# Fitting a minibinder to a BPSL0067 family protein

The site on this BPSL0067 family protein from Marivita sp. posed a mixed chemical problem. Leucines and a tryptophan offered greasy surface, while the lysines, arginines and glycine-rich loops around them called for polar partners. A 67-residue minibinder had to accommodate both. All structures and effects described here came from computational prediction and may not reflect real binding.

Target sequence: MPMPGDLFAPHLMICFGVDVDLPGAVSADNKIEFRAPLKGIAKYAGRSLGLGKLKGECATGVQSALWLNGAKIGGTRNWKPGRKVKGNDVSPGTAIASFRDGVYQNDHAAIFVKQDADGITVYDQYNKPPKPWGVRVLKFGTKRKNDYSNDGEFFYTIVLN

Starting binder sequence: MKIYKITQGDESQEVSSEELGRELVADEALTDPSDVKDFLSDLDLPVRVIAYEADEGEDGAIEIPLN

In silico complex, binder last:
Amino acid sequence: MPMPGDLFAPHLMICFGVDVDLPGAVSADNKIEFRAPLKGIAKYAGRSLGLGKLKGECATGVQSALWLNGAKIGGTRNWKPGRKVKGNDVSPGTAIASFRDGVYQNDHAAIFVKQDADGITVYDQYNKPPKPWGVRVLKFGTKRKNDYSNDGEFFYTIVLN
Amino acid sequence: MKIYKITQGDESQEVSSEELGRELVADEALTDPSDVKDFLSDLDLPVRVIAYEADEGEDGAIEIPLN
Repeated sequence: MPMPGDLFAPHLMICFGVDVDLPGAVSADNKIEFRAPLKGIAKYAGRSLGLGKLKGECATGVQSALWLNGAKIGGTRNWKPGRKVKGNDVSPGTAIASFRDGVYQNDHAAIFVKQDADGITVYDQYNKPPKPWGVRVLKFGTKRKNDYSNDGEFFYTIVLN
Repeated sequence: MKIYKITQGDESQEVSSEELGRELVADEALTDPSDVKDFLSDLDLPVRVIAYEADEGEDGAIEIPLN
């Protein structure tokens, strides 16, 4: 059942960042995370999401999946790392990405499903080789040093500002 | 600036070409109407879409066929 609130709430209060930092004492950091229900995220599995020349890319997959579910995460130049995913209680449907030195450098982005000791289960897509929107596991501690696209150890929730 | 009005049943939402570029194309350039058509058609959404220029309003709107 579609909810009107999804249309006007890109910073949903159900996105639990560290709430203690929010009102009046909010630093320059934006702690609000972006998420949508997993059923809505999964609806488009098997398709290549995105618009225009970046269709099928990881970031446009995340942007599109959220937008289609009423969550507006905004442009990638504004993405900042929030909480580290490994070892933290991240809610299903939350947008995550890898960052280099606090900057999103187009390595990878995905939607969090769950994690265990071996890795993070996500929804993602990418073009090389083509992988449509669907489930993948980002294992912890892959063989490559600094494997920002595949190693779950490098992933943080996405926040703005 | 082009506005897309997407309607499903009795509900509508409007989105600008600027928002689509920002939200769906990773901060890339503003979208072409054909890209909007392809995006919505590929997802098989049960919607109707019209497009119009913001300064002209809906009087100049065209329908974007999704089939």

At the start, the binder's first helix lay against target W67, its second reached target Y44 and L68, and the loop between them touched target L51, L54 and R77. Every substitution below was in the binder.

## T31Y and L43M

Predicted affinity improved greatly over the starting design with T31Y and L43M. In the loop, Y31 touched target L51, as threonine had. In the second helix, M43 kept leucine's contacts with target Y44 and L68 and added R47 and L49, perhaps through its longer, flexible chain. Binder E19 also gained a hydrogen bond to target W67, and binder A26 a backbone-to-backbone bond with target T76. Neither substitution could be credited alone, and both were carried forward.

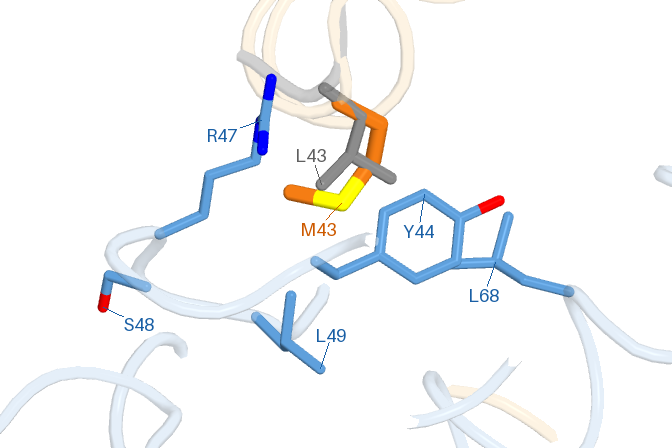
L43M near target Y44, R47, L49 and L68, with the old binder laid onto the new pose, the old side chain gray, the new one orange and target residues blue. Dashes in these pictures mark polar contacts in a single prediction; only those that persist from model to model count as bonds in the text.

## E11Q and M43L

Given E11Q and M43L, the binder was predicted to bind worse than the best design so far. Position 11, on the second strand, made no steady contact as either residue. L43 gave up packing on target R47 and L49, and the links from binder A26 to target T76 and binder E28 to target R77 disappeared. This suggested that methionine helped in this setting, although E11Q could have acted indirectly.

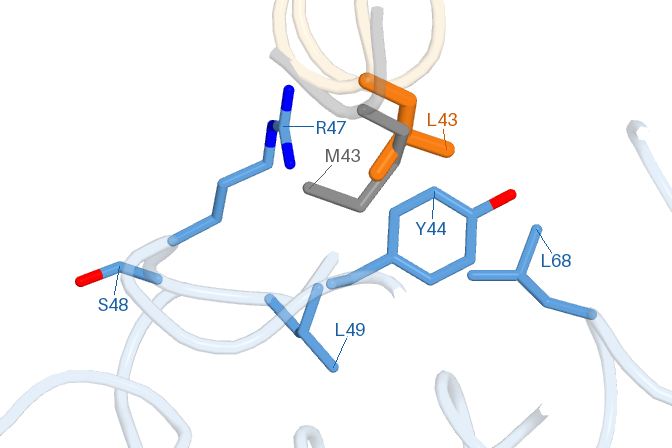
M43L beside target Y44, R47, L49 and L68.

## Q8V and E23M

With Q8V and E23M, binding was expected to fall sharply, and the model could not place the mutant with confidence. Q8, on the first strand, had only grazed target I14 and F16. E23, in the first helix, had packed on target W67 and K72 and hydrogen-bonded to the backbone of I73 and G74. Methionine lacked the carboxylate that accepted those bonds, making it the likelier cause.

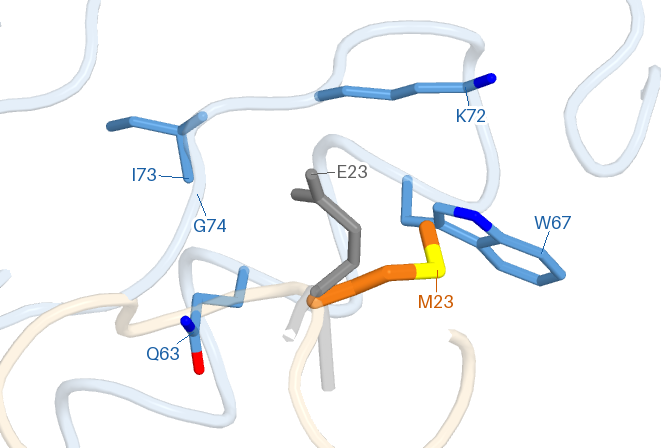
E23M near target W67, K72, I73 and G74, with the mutant laid onto the earlier pose.

## E23H and D44E

Introducing E23H and D44E greatly lowered predicted binding and left no reliable complex. Binder D44, in a loop, had merely brushed target R47, and glutamate preserved its charge. Histidine at 23 could form hydrogen bonds, but probably lacked the reach and negative charge that suited the target backbone beside K72.

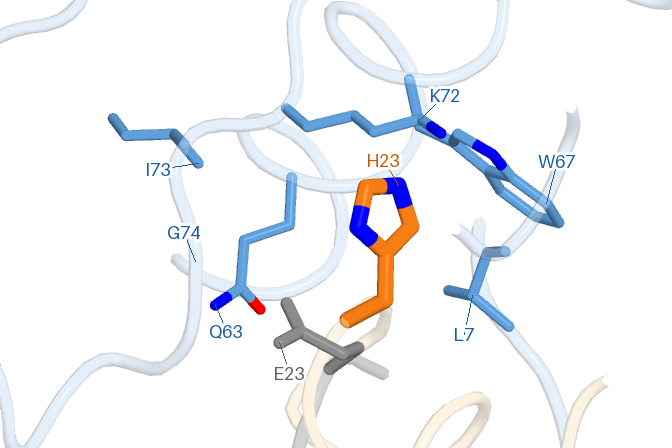
E23H beside target W67, K72, I73 and G74.

## F39L and D42F

The computed affinity conferred by F39L and D42F trailed far behind that of the best design so far, with no trustworthy placement. Both sat in the second helix. F39 had covered target G50, L51, S64, W67 and L68, while D42 had formed a salt bridge with K55 and a bond from its own backbone to R47. A smaller hydrophobe and a missing charge could each have hurt.

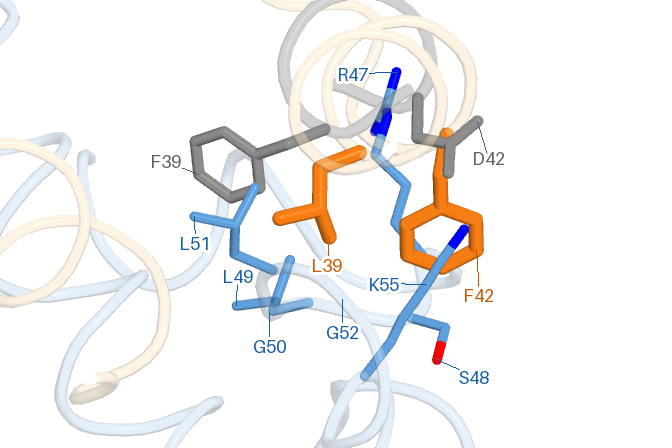
D42F and F39L near target R47, G50, L51 and K55, with the mutant laid onto the earlier pose.

## Q8R and Q13E

Computationally, the mutant carrying Q8R and Q13E bound much less favorably, and its position was uncertain. These strand glutamines had made only glancing contact, both with target F16 and Q8 also with I14. New charges beside a nonpolar patch might have been costly, but such faint contacts did not explain so large a loss.

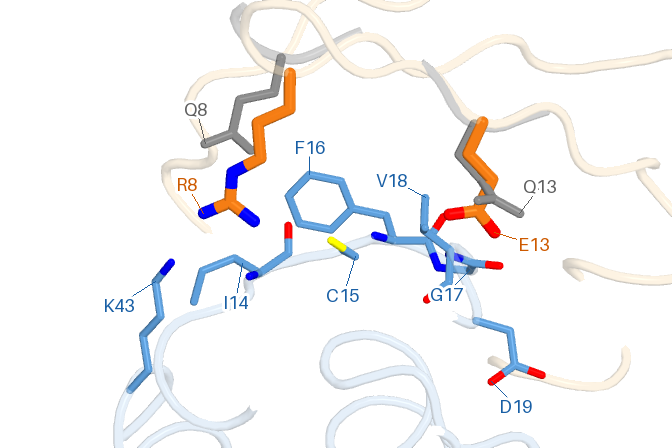
Q13E and Q8R near target I14, F16 and D19, with the mutant laid onto the earlier pose.

## D27Q and M43D

Predicted affinity diminished greatly with D27Q and M43D, and no convincing complex emerged. Loop residue D27 had held target R77 through packing, a salt bridge and a hydrogen bond to its backbone. Glutamine removed the charge, while aspartate at 43 put one where methionine had packed on target Y44, L49 and L68. Either mismatch could have contributed.

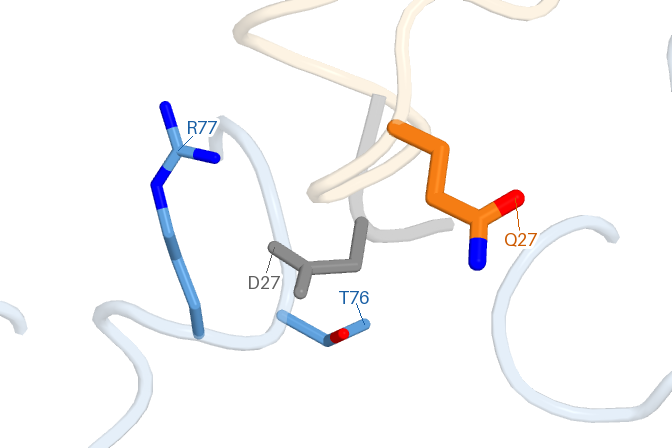
D27Q near target T76 and R77, with the mutant laid onto the earlier pose.

## F39M and D42T

Given F39M and D42T, the binder was expected to bind far worse, and it could not be reliably positioned. Methionine remained hydrophobic but lacked the flat ring that had lain against target W67 and L68. Threonine could not form a salt bridge with target K55. Their effects could not be separated.

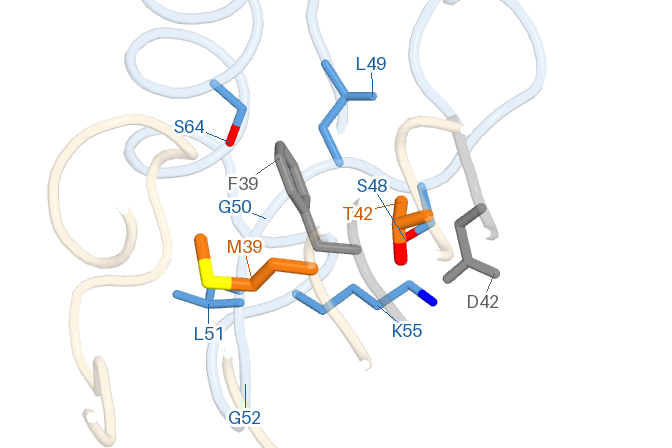
F39M and D42T near target G50, L51, K55 and S64, with the mutant laid onto the earlier pose.

## L24F and D42I

With L24F and D42I, binding was expected to decrease steeply, and the pose became doubtful. L24, in the first helix, had nestled among target L51, S64 and W67, its backbone bonded to T60. Phenylalanine may have crowded that space. Isoleucine, like the other replacements for D42, offered target K55 no countercharge.

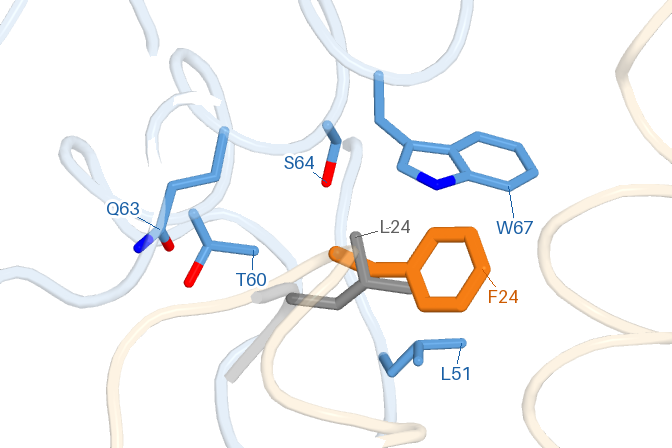
L24F among target L51, T60, S64 and W67.

## L24T and F39M

Introducing L24T and F39M lowered predicted binding drastically, leaving the complex unresolved. Both original residues had packed on target L51, S64 and W67, so a small polar threonine and a ringless methionine plausibly underfilled the same patch. With L24F, this hinted that leucine's size and shape mattered.

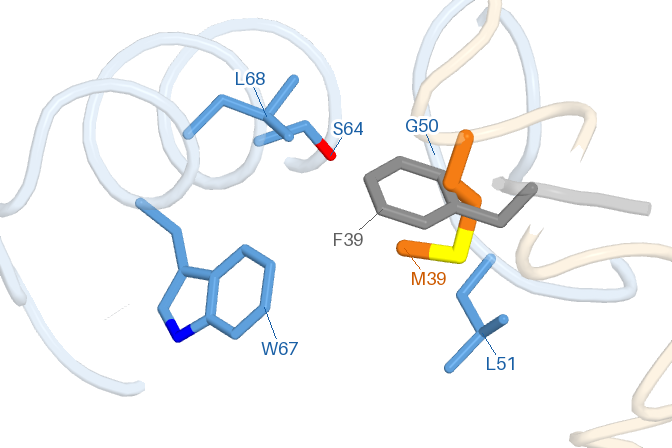
F39M near target L51, S64, W67 and L68, with the mutant laid onto the earlier pose.

## L20Q and M43K

The modelled affinity of the L20Q and M43K mutant fell far short of the best design so far, without a dependable pose. L20, in the first helix, had rested on target W67, where an amide was probably a poorer partner. Lysine at 43 brought positive charge toward target R47 and its greasy neighbors. Mutants with either charge here had now fared poorly.

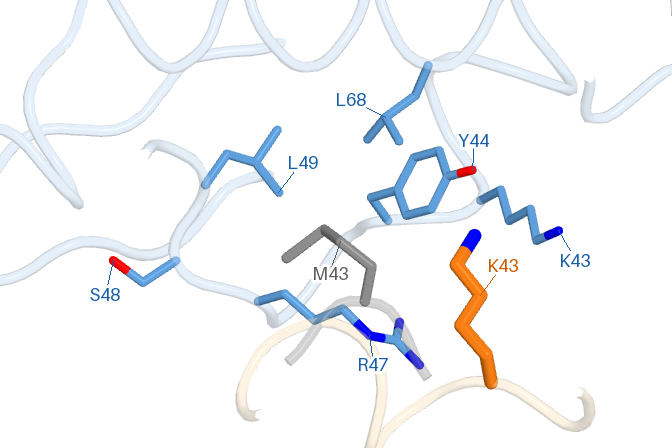
Binder M43K near target Y44, R47, L49 and L68, with the mutant laid onto the earlier pose.

## E23Q and A26F

In the computation, E23Q with A26F bound much less favorably and gave no credible arrangement. Glutamine kept glutamate's length but lost its charge beside target K72, I73 and G74. Loop residue A26 had bonded through its backbone to target Q63 and T76, a close approach that a bulky ring may have obstructed.

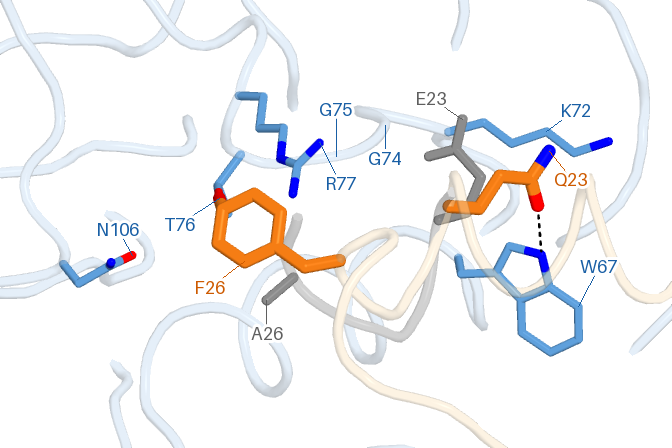
A26F and E23Q near target W67, K72, G74 and T76.

## A26P and M43L

Predicted affinity improved over the best design so far with A26P and M43L. P26 kept the backbone pairing with target T76, added a further bond to it, and packed on L54, A59 and T60. Its ring may also have stiffened the loop. The backbone bond to target Q63 now came from binder E23 rather than position 26.

L43 packed only on target Y44 and L68 but bonded through its backbone to R47, and binder D35 and F39 lost touch with target L51. Since M43L had earlier accompanied a loss, proline was the likelier source of the gain, though it was never tested alone. Both substitutions were carried forward.

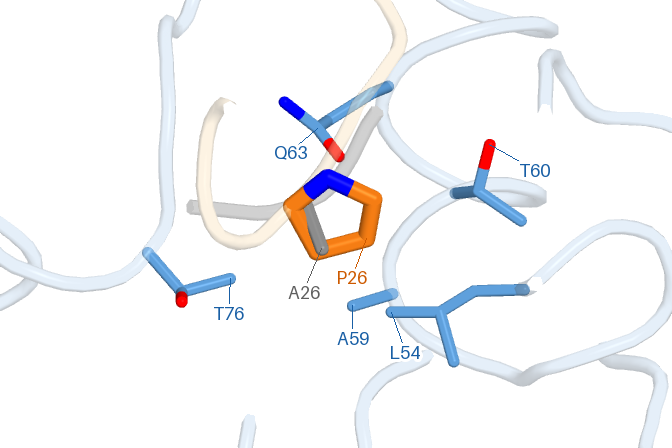
A26P beside target L54, A59, T60 and T76.

## L20M and P26A

Given L20M and P26A, the binder was predicted to bind far worse, and its placement was unreliable. Alanine removed the ring that had packed on target L54, A59 and T60. Earlier designs had docked well with A26, however, so methionine fitting poorly against target W67 may also have mattered.

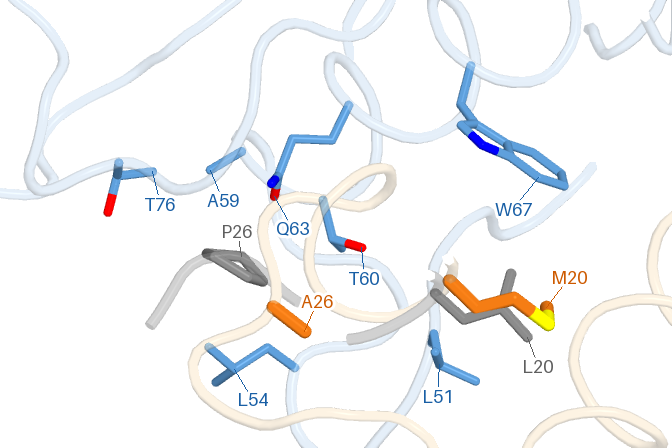
P26A and L20M near target L54, A59, T60 and W67, with the mutant laid onto the earlier pose.

## V25D and A29D

With V25D and A29D, both in the loop, expected binding dropped heavily. V25 had packed on target L51, whereas aspartate only skimmed L51 and L54, probably because a carboxylate suited leucines poorly. D29 lost alanine's faint contact with target K53 and formed no salt bridge. The backbone bond from binder E23 to target Q63 and the backbone pairing of binder P26 with target T76 also vanished.

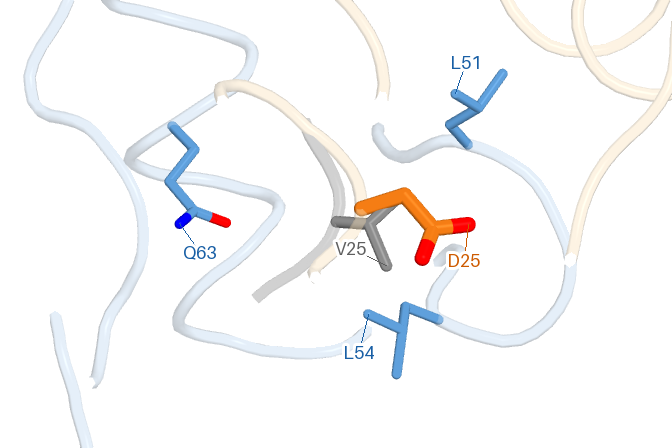
V25D beside target L51, L54 and Q63.

## L20V and G21E

Introducing L20V and G21E greatly reduced predicted binding. The shorter valine left target W67 and scarcely reached L51, while neighboring position 21 made no steady contact before or after. Binder P26 gained packing on target Q63, and binder L43 and D44 gained packing and a salt bridge, respectively, with target R47. These apparently did not offset the lost tryptophan contact and the broken bonds from binder E23 to target Q63 and binder P26 to target T76.

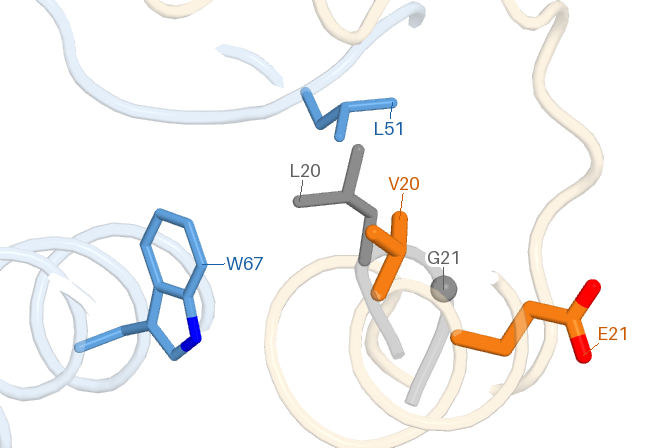
L20V and G21E near target L51 and W67.

## What the predictions favored

The best design overall came from the A26P and M43L mutant. With leucine restored at 43, it differed from the start only by A26P and T31Y. It had a confidently modelled interface and was predicted to bind far better than the starting design.

Final binder sequence: MKIYKITQGDESQEVSSEELGRELVPDEALYDPSDVKDFLSDLDLPVRVIAYEADEGEDGAIEIPLN

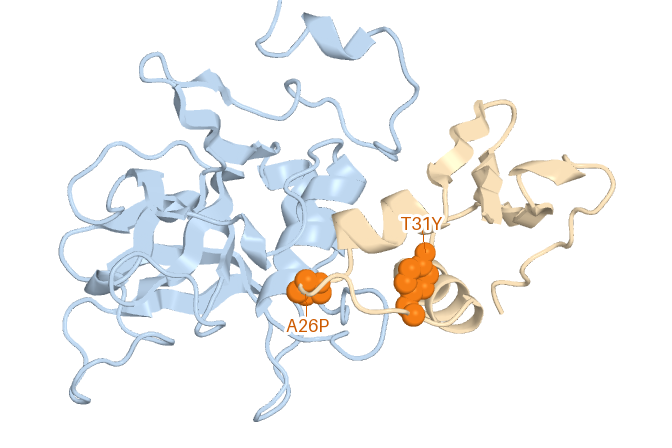
The final complex, with the target pale blue, the binder pale orange and side chains that differ from the start as orange spheres.

Because substitutions came in pairs, preferences at single positions remained inferences. The predictions favored a closely fitted hydrophobic center over target L51, W67 and L68, with leucine at binder positions 20 and 24 and phenylalanine at 39. Position 43 suited leucine or methionine against target Y44 and L68. In the loop, they favored V25 and Y31 against target L51, and a compact proline at 26 beside target T76.

Around that center, they favored specifically placed acids: binder E23 for the backbone of target I73 and G74, binder D42 for target K55, and an acidic loop residue near target R77. They disfavored neutralizing those acids, putting charge at binder 25 or 43, adding aromatic bulk at 24 or 26, and exchanging the residues that covered target W67, even for other hydrophobes.